# Improving an Antibody Fv Against an Lrp/AsnC Family Transcriptional Regulator, Round by Round

The target is an Lrp/AsnC family transcriptional regulator from Clostridia.

Target sequence: MASRAYLLIKVSDTLDKDAFIEAVSELEKKFEVDFVDPVVGKYDLVVMIETSGSIDELARSIENLSWITKVEVLKFVALQDKRCLSLYDIESLLGGA

Starting binder, an antibody Fv (heavy chain H:, light chain L:, each numbered sequentially): VH: QVQLVQSGAEVKKPGSSVKVSCKASGGTSIKYMDSWVRQAPGQGLEWMGSILSYKDFENYAQKFQGRVTITADESTSTAYMELSSLRSEDTAVYYCARSDRSGENHWGQGTLVTVSS VL: DIQMTQSPSSVSASVGDRVTITCRASQGVYGYLNWYQQKPGKAPKLLIYAASNLASGVPSRFSGSGSGTDFTLTISSLQPEDFATYYCQQFETTLTFGQGTKVEIK

A model of the two together, with the target as the first chain:
């Protein structure tokens, strides 16, 4: 059974452009990583992972990379169990279209 | 229900190359890793390299860097491992193995490669 | 490459005994560790993935524990069919196997 999470990552301020590109490539090579998106804001990267192992242990492994200063884990919540959502409820979430 | 079937045993001369195939059937996952592992007679398991099929990334053990090439042909669902500049120490059973993200792990039956003069 | 050292190299034990096999990594692998069983003439079989998760169809007498650099495979009550060689394998940065531990039924 595979579990999914987003990882919110801050990187070292010492990375130049070439080092940053290489760092992103290093994450993209991991078997469990679906994508790595550079972002602007409180964090520098958003990474999605999927693993049958421990999300928290994978996150710790990633946090130990020398160019990473922080990893925050956001685990997925399955909304499929809400099969009772009506079309009206869905349209309300989408602004009544 | 993934099944991995490898090509047959080979006898090779020193200095030549060998290419072992591994055909997969019965799987539904597209996010998987194919690995090549060898075992010399009476010895332990030795990882040679892996390919991440969904990303076209290869990773090789340092010992084999420059002598091994791992490739895949998606149209035939077949992975290949080619080892060049063969020596007697390369006599071993060569396995392919596939792991997916659900925790499934499957191995081929092994391919004996004998290197002798 | 990360070096994996297994201990002991072999063990001779009786049916019903508790058997413990250890695996030490040269640097931290944070639960990225598998255990395999291999019987003579056969391909390896996955027993434990990600340090502690039992693979499908594996008897509950097998368990794995550990984190960082030190990992343990335990067979709580050894059975005659458990005669095999056991390998740990890390996949933190590359994939490397321990040298193996041969378990013999006495």
């Amino acid at each position: 059974m595979a579990s999914r999470a987003y990882l919110l990552i801050k990187v070292s301020d010492t990375l130049d452009k070439d080092a940053f590109i290489e760092a992103v490539s290093e994450l993209e090579k991991k078997f469990e990583v679906d994508f790595v998106d550079p972002v602007v804001g409180k964090y520098d990267l958003v990474v999605m992972i999927e693993t049958s192992g421990s999300i928290d242990e994978l996150a710790r492994s990633i946090e130990n990379l020398s160019w990473i200063t922080k990893v925050e884990v956001l685990k997925f919540v399955a909304l499929q169990d809400k099969r009772c959502l009506s079309l009206y409820d869905i349209e309300s979430l989408l602004g009544g279209a | 229900q993934v099944q991995l079937v490898q090509s047959g045993a080979e006898v090779k001369k020193p200095g030549s190359s060998v290419k072992v195939s591994c055909k997969a059937s019965g799987g539904t996952s597209i996010k998987y890793m194919d690995s090549w592992v060898r075992q010399a007679p009476g010895q332990g398991l030795e990882w040679m390299g892996s390919i991440l099929s969904y990303k076209d990334f290869e990773n090789y053990a340092q010992k084999f860097q420059g002598r091994v090439t791992i490739t895949a042909d998606e149209s035939t669902s077949t992975a290949y491992m080619e080892l060049s500049s063969l020596r007697s120490e390369d006599t071993a059973v060569y396995y392919c193995a596939r792991s997916d993200r659900s925790g499934e792990n499957h191995w081929g039956q092994g391919t004996l490669v004998t290197v002798s003069s | 490459d990360i070096q994996m050292t297994q201990s002991p190299s072999s063990v001779s034990a009786s049916v019903g005994d508790r058997v413990t096999i250890t695996c030490r990594a040269s640097q931290g692998v944070y639960g990225y560790l598998n255990w395999y069983q291999q019987k003579p003439g056969k391909a390896p079989k996955l027993l434990i993935y990600a340090a502690s998760n039992l693979a499908s169809g594996v008897p509950s007498r097998f368990s794995g524990s550990g984190s960082g650099t030190d990992f343990t495979l335990t067979i709580s009550s050894l059975q005659p069919e458990d005669f095999a060689t056991y390998y740990c394998q890390q996949f933190e940065t590359t994939l490397t196997f321990g040298q193996g531990t041969k378990v013999e039924i006495k």

Every structure and every effect on binding described here is computed from models, and none has been tested in the laboratory.

## Round 1: H:I30T

Swap in H:I30T and the binder ends up, by prediction, a stronger binder. The position lies in CDR-H1, beside H:K31, which forms a salt bridge with target D34. Neither the old isoleucine nor the new threonine makes a steady contact with the target, so the contacts don't explain the gain. Perhaps a more polar side chain simply suits this loop better. The substitution is carried forward.

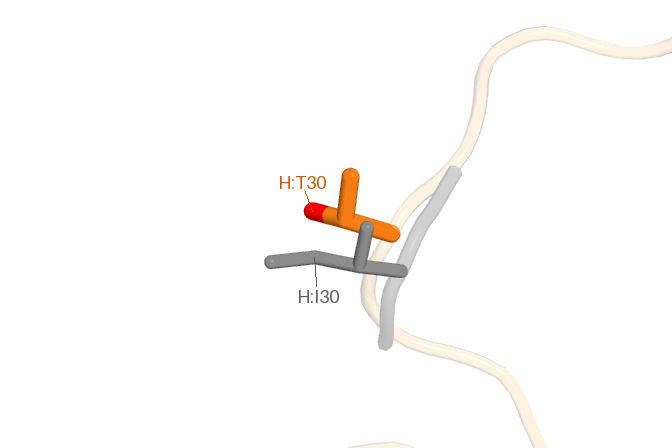
H:I30T in close-up, with the old side chain in gray and the new one in orange; target residues would be blue, but none is close enough to be drawn. Each close-up shows one of several predicted models, with close polar atoms joined by dashes; the text follows the consensus of the predictions, so the two can differ.

## Round 2: H:R101F + L:Y30F

As a variant of the working design, H:R101F + L:Y30F is predicted to be a far weaker binder of the target. In CDR-H3, H:R101 forms salt bridges with target D34 and E50, lies against F31, E32 and E50, and hydrogen-bonds to the backbone of F31. In CDR-L1, L:Y30 sits against target R60, S61 and N64 and hydrogen-bonds to N64. With both changed, the model finds no dependable placement for the binder. Phenylalanine cannot replace arginine's charge, which probably matters beside two acids, but this pair cannot divide the blame. Neither substitution is kept.

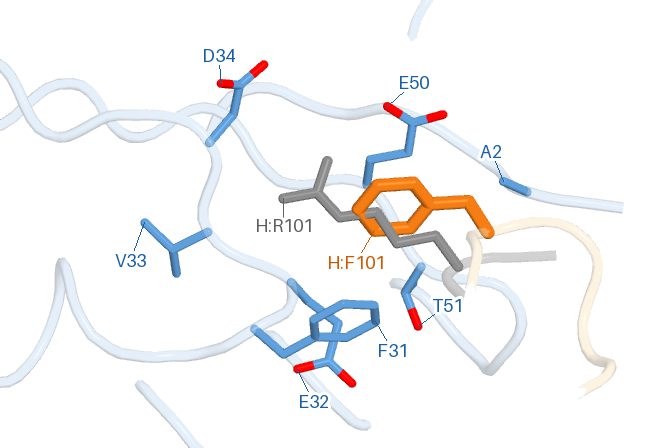
H:R101F in close-up, with target residues A2, F31, E32, V33, D34, E50 and T51.

## Round 3: L:Y32F

The L:Y32F mutant should bind the target about as well as the working design does. This CDR-L1 tyrosine rests against target E32 and L58; the phenylalanine turns to E57, L58 and S61. Elsewhere, L:Y30 loses its packing on N64, and L:E92 loses a hydrogen bond to S61. The new contacts and the lost ones may roughly cancel. The working design stays as it is, with tyrosine at this position.

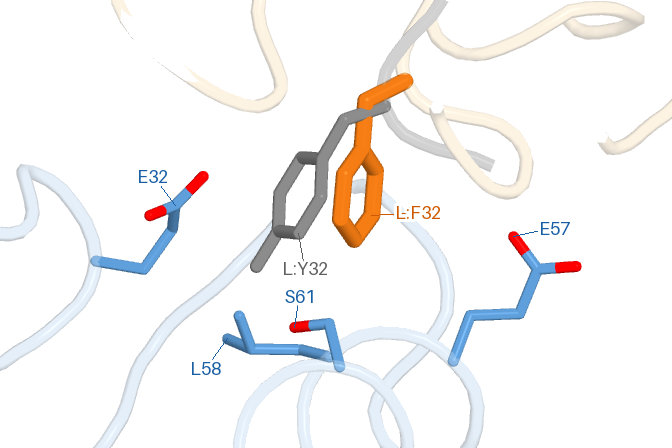
L:Y32F in close-up, with target residues E32, E57, L58 and S61.

## Round 4: L:G31Q

The predicted affinity conferred by L:G31Q trails that of the working design by a wide margin. Glycine 31, in CDR-L1 between two tyrosines, only grazes target E57. With glutamine in its place, the modeled complex loses any reliable arrangement. A bulkier side chain may be hard to fit here, though the contacts cannot show how. Glycine stays.

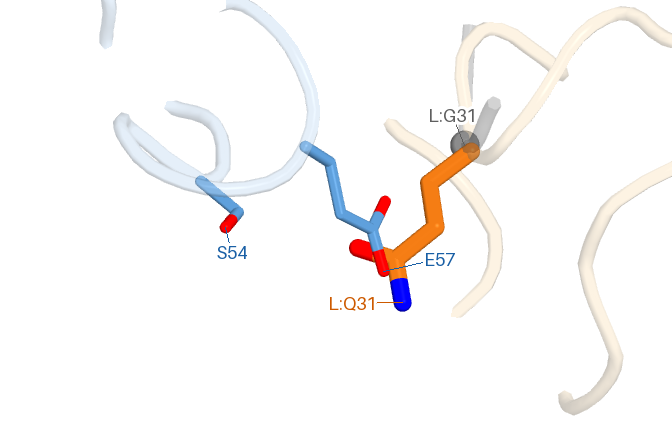
L:G31Q in close-up, the variant laid onto the earlier design's pose, with target residues S54 and E57.

## Round 5: H:F57Y

Swap in H:F57Y and the binder ends up, by prediction, a stronger binder. Both the CDR-H2 phenylalanine and its tyrosine replacement lie against target K29. Two light-chain contacts disappear: L:Y32 with E32, and the L:E92 hydrogen bond to S61. The contact list therefore doesn't account for the gain; tyrosine's added polarity beside a charged lysine may help. Tyrosine 57 joins the working design.

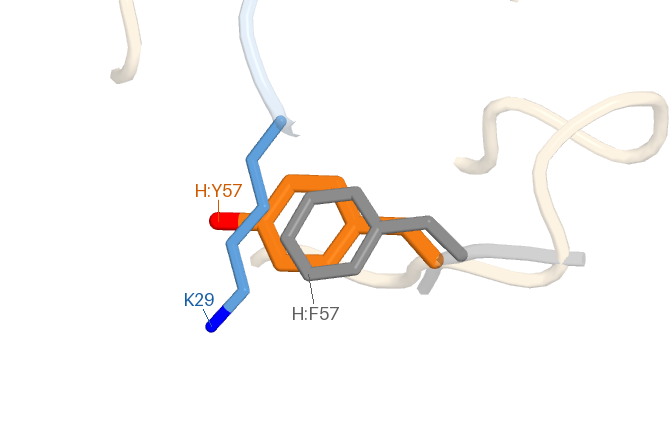
H:F57Y in close-up, with target residue K29.

## Round 6: H:R101Y

As a variant of the working design, H:R101Y is predicted to be a far weaker binder of the target. The arginine still bridges target D34 and E50, and its side chain hydrogen-bonds to the backbone of F31 and V33. With tyrosine, no trustworthy pose remains. Tyrosine is large and can hydrogen-bond, but it lacks the positive charge, which is likely what these acids need. Here the substitution stands alone, so the loss belongs to position 101. Arginine is retained.

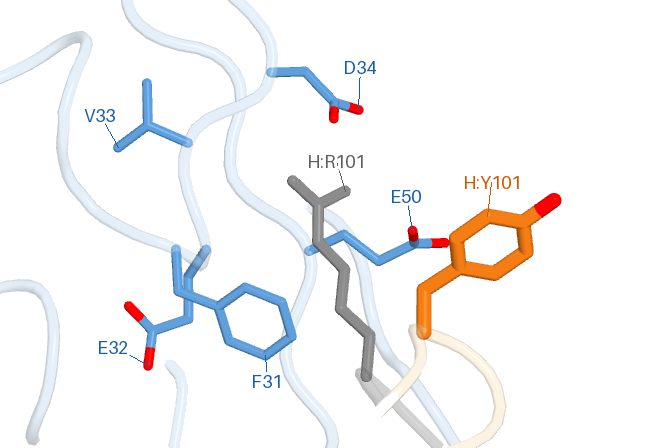
H:R101Y in close-up, the variant laid onto the earlier design's pose, with target residues F31, E32, V33, D34 and E50.

## Round 7: L:Y32F

The L:Y32F mutant should bind the target more avidly than the working design. This is the substitution from Round 3, now made alongside H:Y57. The tyrosine touches only target L58, while phenylalanine reaches E57, L58 and S61. This time no other contact is lost, which may be why the same change now helps. Its value seems to depend on the surrounding design. Phenylalanine 32 is carried forward.

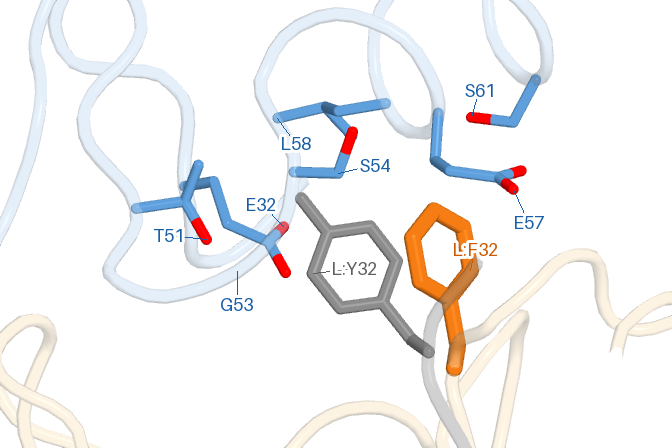
L:Y32F in close-up, with target residues E32, T51, G53, S54, E57, L58 and S61.

## Round 8: H:K55R

The predicted affinity conferred by H:K55R trails that of the working design. In CDR-H2, lysine 55 hydrogen-bonds to the target backbone at E28, K30 and V33. Arginine keeps the positive charge and the bond at E28, and adds one at D34, but gives up those at K30 and V33. The larger side chain probably cannot reproduce lysine's set of bonds. Lysine stays.

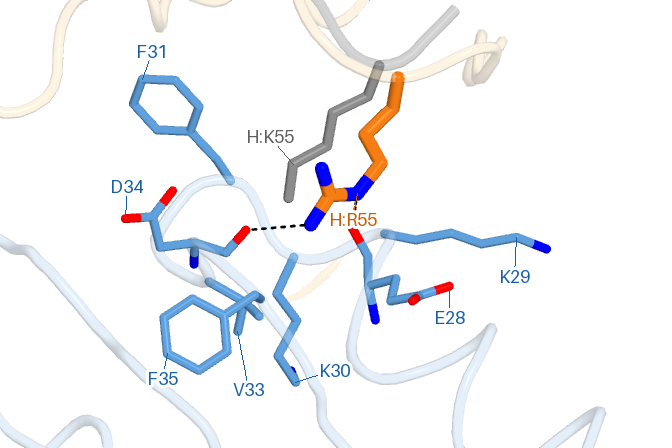
H:K55R in close-up, with target residues E28, K29, K30, F31, V33, D34 and F35.

## Round 9: L:Y30T

Swap in L:Y30T and the binder ends up, by prediction, a weaker binder. Tyrosine 30 lies against target R60 and S61 and hydrogen-bonds to N64. Threonine touches E57 and S61 instead, losing both R60 and N64. On the heavy chain, H:R101 also gives up its packing on F31 and its hydrogen bonds with V33 and S52. Threonine is probably too small to span the tyrosine's contacts. The working design is unchanged.

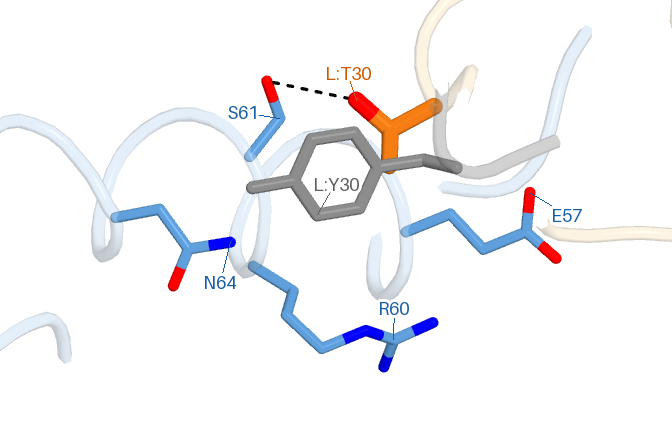
L:Y30T in close-up, with target residues E57, R60, S61 and N64.

## Round 10: H:Y57D + L:Y30I

As a variant of the working design, H:Y57D + L:Y30I is predicted to be a far weaker binder of the target. Aspartate 57 only skims target K29, where tyrosine lies firmly against it. Isoleucine 30 keeps S61 but loses R60 and the hydrogen bond to N64. L:E92 gains a salt bridge with K30, while H:K55 loses its bond to the K30 backbone and L:F32 its contact with E57. The loss of both aromatic side chains' contacts probably outweighs the new salt bridge, but the pair cannot show which change costs more. Both are dropped.

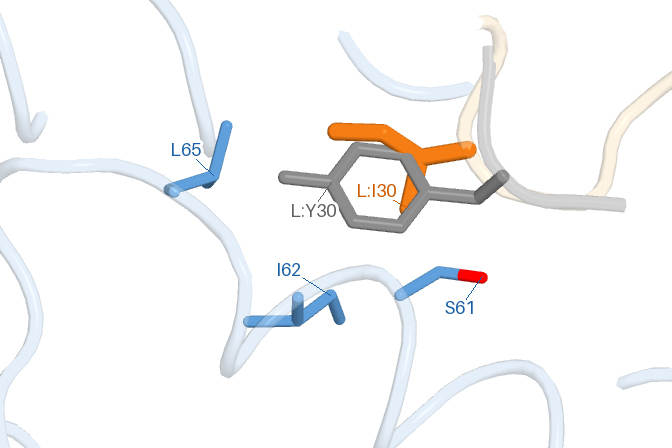
L:Y30I in close-up, the old binder laid onto the new pose, with target residues S61, I62 and L65.

## Round 11: L:E92L

The L:E92L mutant should bind the target about as well as the working design does. Glutamate 92, in CDR-L3, makes only a marginal contact with target S61, and so does leucine. With so little at stake on either side, exchanging a charged side chain for a greasy one appears to matter little. Glutamate remains.

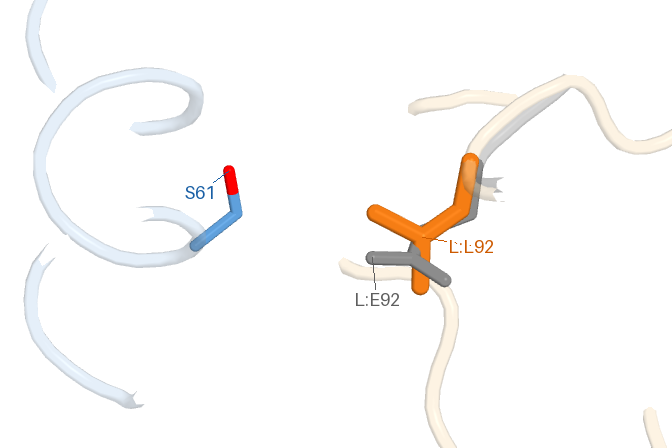
L:E92L in close-up, with target residue S61.

## Round 12: H:S102P

The predicted affinity conferred by H:S102P trails that of the working design by a wide margin. Serine 102 itself has only slight contact with target M1, A2 and S52, but it sits in CDR-H3 between H:R101 and H:G103, whose backbones both hydrogen-bond to S52. With proline, the model yields no convincing pose. Proline's rigid ring probably disturbs the loop that holds these neighbors. Serine stays.

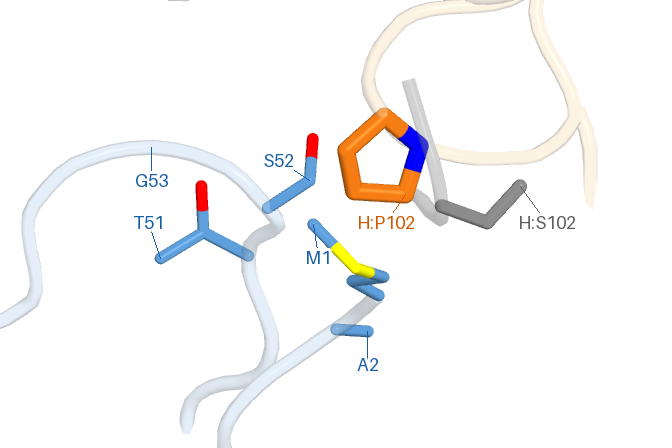
H:S102P in close-up, the variant laid onto the earlier design's pose, with target residues M1, A2, T51, S52 and G53.

## Round 13: L:Y30K

Swap in L:Y30K and the binder ends up, by prediction, a far weaker binder. Lysine keeps the contact with target S61 but loses R60 and the hydrogen bond to N64, and L:F32 lets go of E57. Losing tyrosine's contacts is the likely cost, as with threonine, and a positive charge near R60 may add to it. Tyrosine 30 is kept.

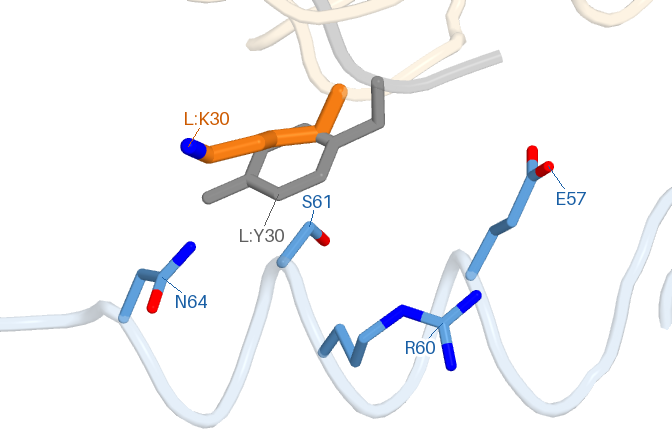
L:Y30K in close-up, with target residues E57, R60, S61 and N64.

## Round 14: H:S99G

As a variant of the working design, H:S99G is predicted to be about as effective a binder of the target. Serine 99, early in CDR-H3, has only a glancing contact with target F31, and glycine has the same. The serine side chain seems to contribute little. The working design keeps it.

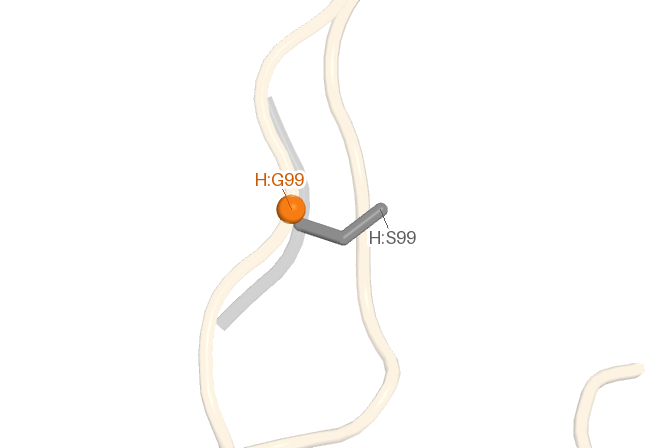
H:S99G in close-up, with no target residue close enough to be drawn.

## Round 15: H:R101S

The H:R101S mutant should bind the target far less avidly than the working design. Serine is small and uncharged, so it cannot supply the salt bridges to target D34 and E50, and the model again offers no dependable pose. Phenylalanine, tyrosine and serine differ in size and polarity, but all lack arginine's charge, the likeliest common cause. Arginine 101 stays.

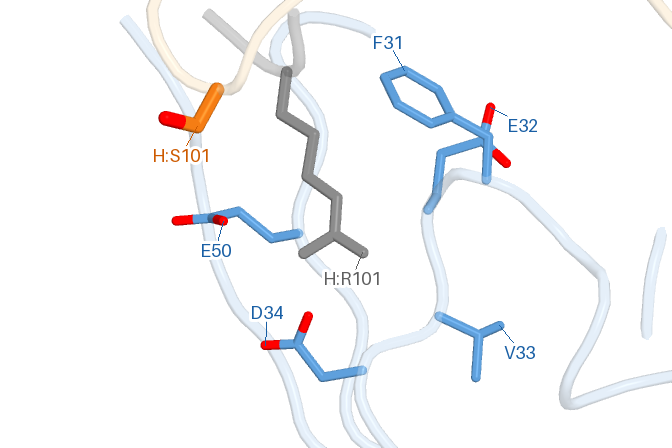
H:R101S in close-up, the variant laid onto the earlier design's pose, with target residues F31, E32, V33, D34 and E50.

## Round 16: L:Y49T

The predicted affinity conferred by L:Y49T roughly equals that of the working design. Tyrosine 49, a framework residue, lies against target S52; threonine makes no steady contact. Two heavy-chain hydrogen bonds also vanish, from H:Y54 to the F31 backbone and from the H:R101 backbone to S52. The contacts alone would suggest a loss, and they don't explain why none is predicted. Tyrosine remains.

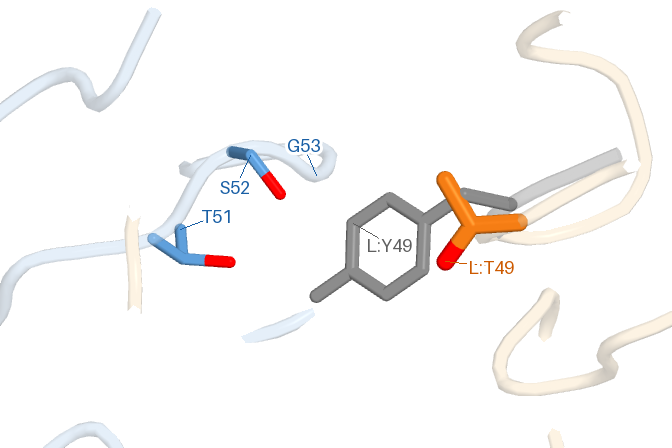
L:Y49T in close-up, with target residues T51, S52 and G53.

## Round 17: L:G31D

Swap in L:G31D and the binder ends up, by prediction, a stronger binder. Glycine merely brushes target E57, whereas aspartate lies against it, despite the like charges. The added contact may outweigh that repulsion, but nothing here explains why aspartate succeeds where glutamine does not. Aspartate 31 is carried forward.

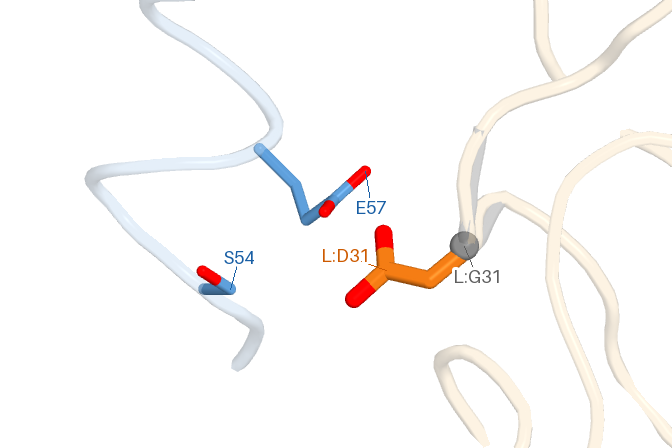
L:G31D in close-up, with target residues S54 and E57.

## Round 18: H:L52M + L:L95I

As a variant of the working design, H:L52M + L:L95I is predicted to be a stronger binder of the target. In CDR-H2, methionine 52 lies against target F31 just as leucine does; in CDR-L3, position 95 has no steady contact either way. L:D31 gains a hydrogen bond to the S54 backbone, while H:Y54 and H:R101 lose some of theirs. These mixed changes don't clearly explain the gain, and the pair cannot assign it. Both substitutions are kept.

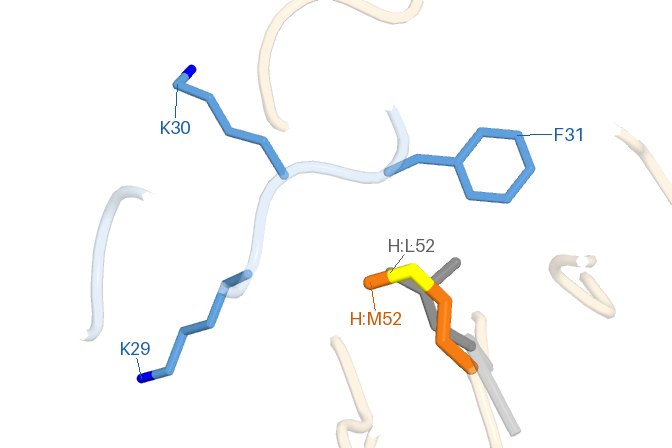
H:L52M in close-up, with target residues K29, K30 and F31.

## The final design

The best design overall is the product of Round 18. It carries H:I30T, H:L52M, H:F57Y, L:G31D, L:Y32F and L:L95I, and is predicted to bind far more strongly than the starting binder.

Final binder sequence: VH: QVQLVQSGAEVKKPGSSVKVSCKASGGTSTKYMDSWVRQAPGQGLEWMGSIMSYKDYENYAQKFQGRVTITADESTSTAYMELSSLRSEDTAVYYCARSDRSGENHWGQGTLVTVSS VL: DIQMTQSPSSVSASVGDRVTITCRASQGVYDFLNWYQQKPGKAPKLLIYAASNLASGVPSRFSGSGSGTDFTLTISSLQPEDFATYYCQQFETTITFGQGTKVEIK

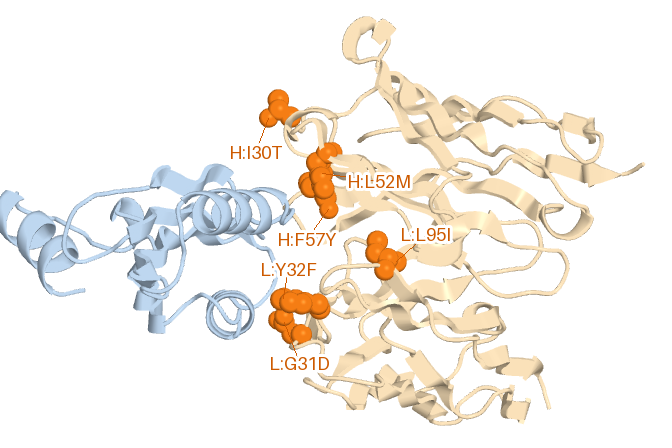
The whole final complex, with the target in pale blue, the binder in pale orange, and the side chains that differ from the start as orange spheres.

## What this target wants from a binder

The predictions favor a positively charged anchor in CDR-H3. H:R101 faces target D34 and E50, and no uncharged replacement is tolerated, although phenylalanine was tried only alongside another change. Proline next door, at H:102, is also best avoided. In CDR-H2, position 55 favors lysine over arginine, and position 57 favors tyrosine over phenylalanine beside K29; aspartate there remains unresolved, having been tried only in a pair.

On the light chain, L:30 favors tyrosine, which combines contact with R60 and S61 and a hydrogen bond to N64. Threonine and lysine each cost predicted affinity on their own; isoleucine and phenylalanine appeared only in losing pairs. Phenylalanine suits L:32 once H:Y57 is present, and L:31 favors aspartate over glycine, but not glutamine.

L:E92, H:S99 and L:Y49 each tolerate the one replacement tried, so they look like freer positions. H:K31, paired with D34, and H:M33, against F31, were never varied, so their importance is only suggested by their contacts.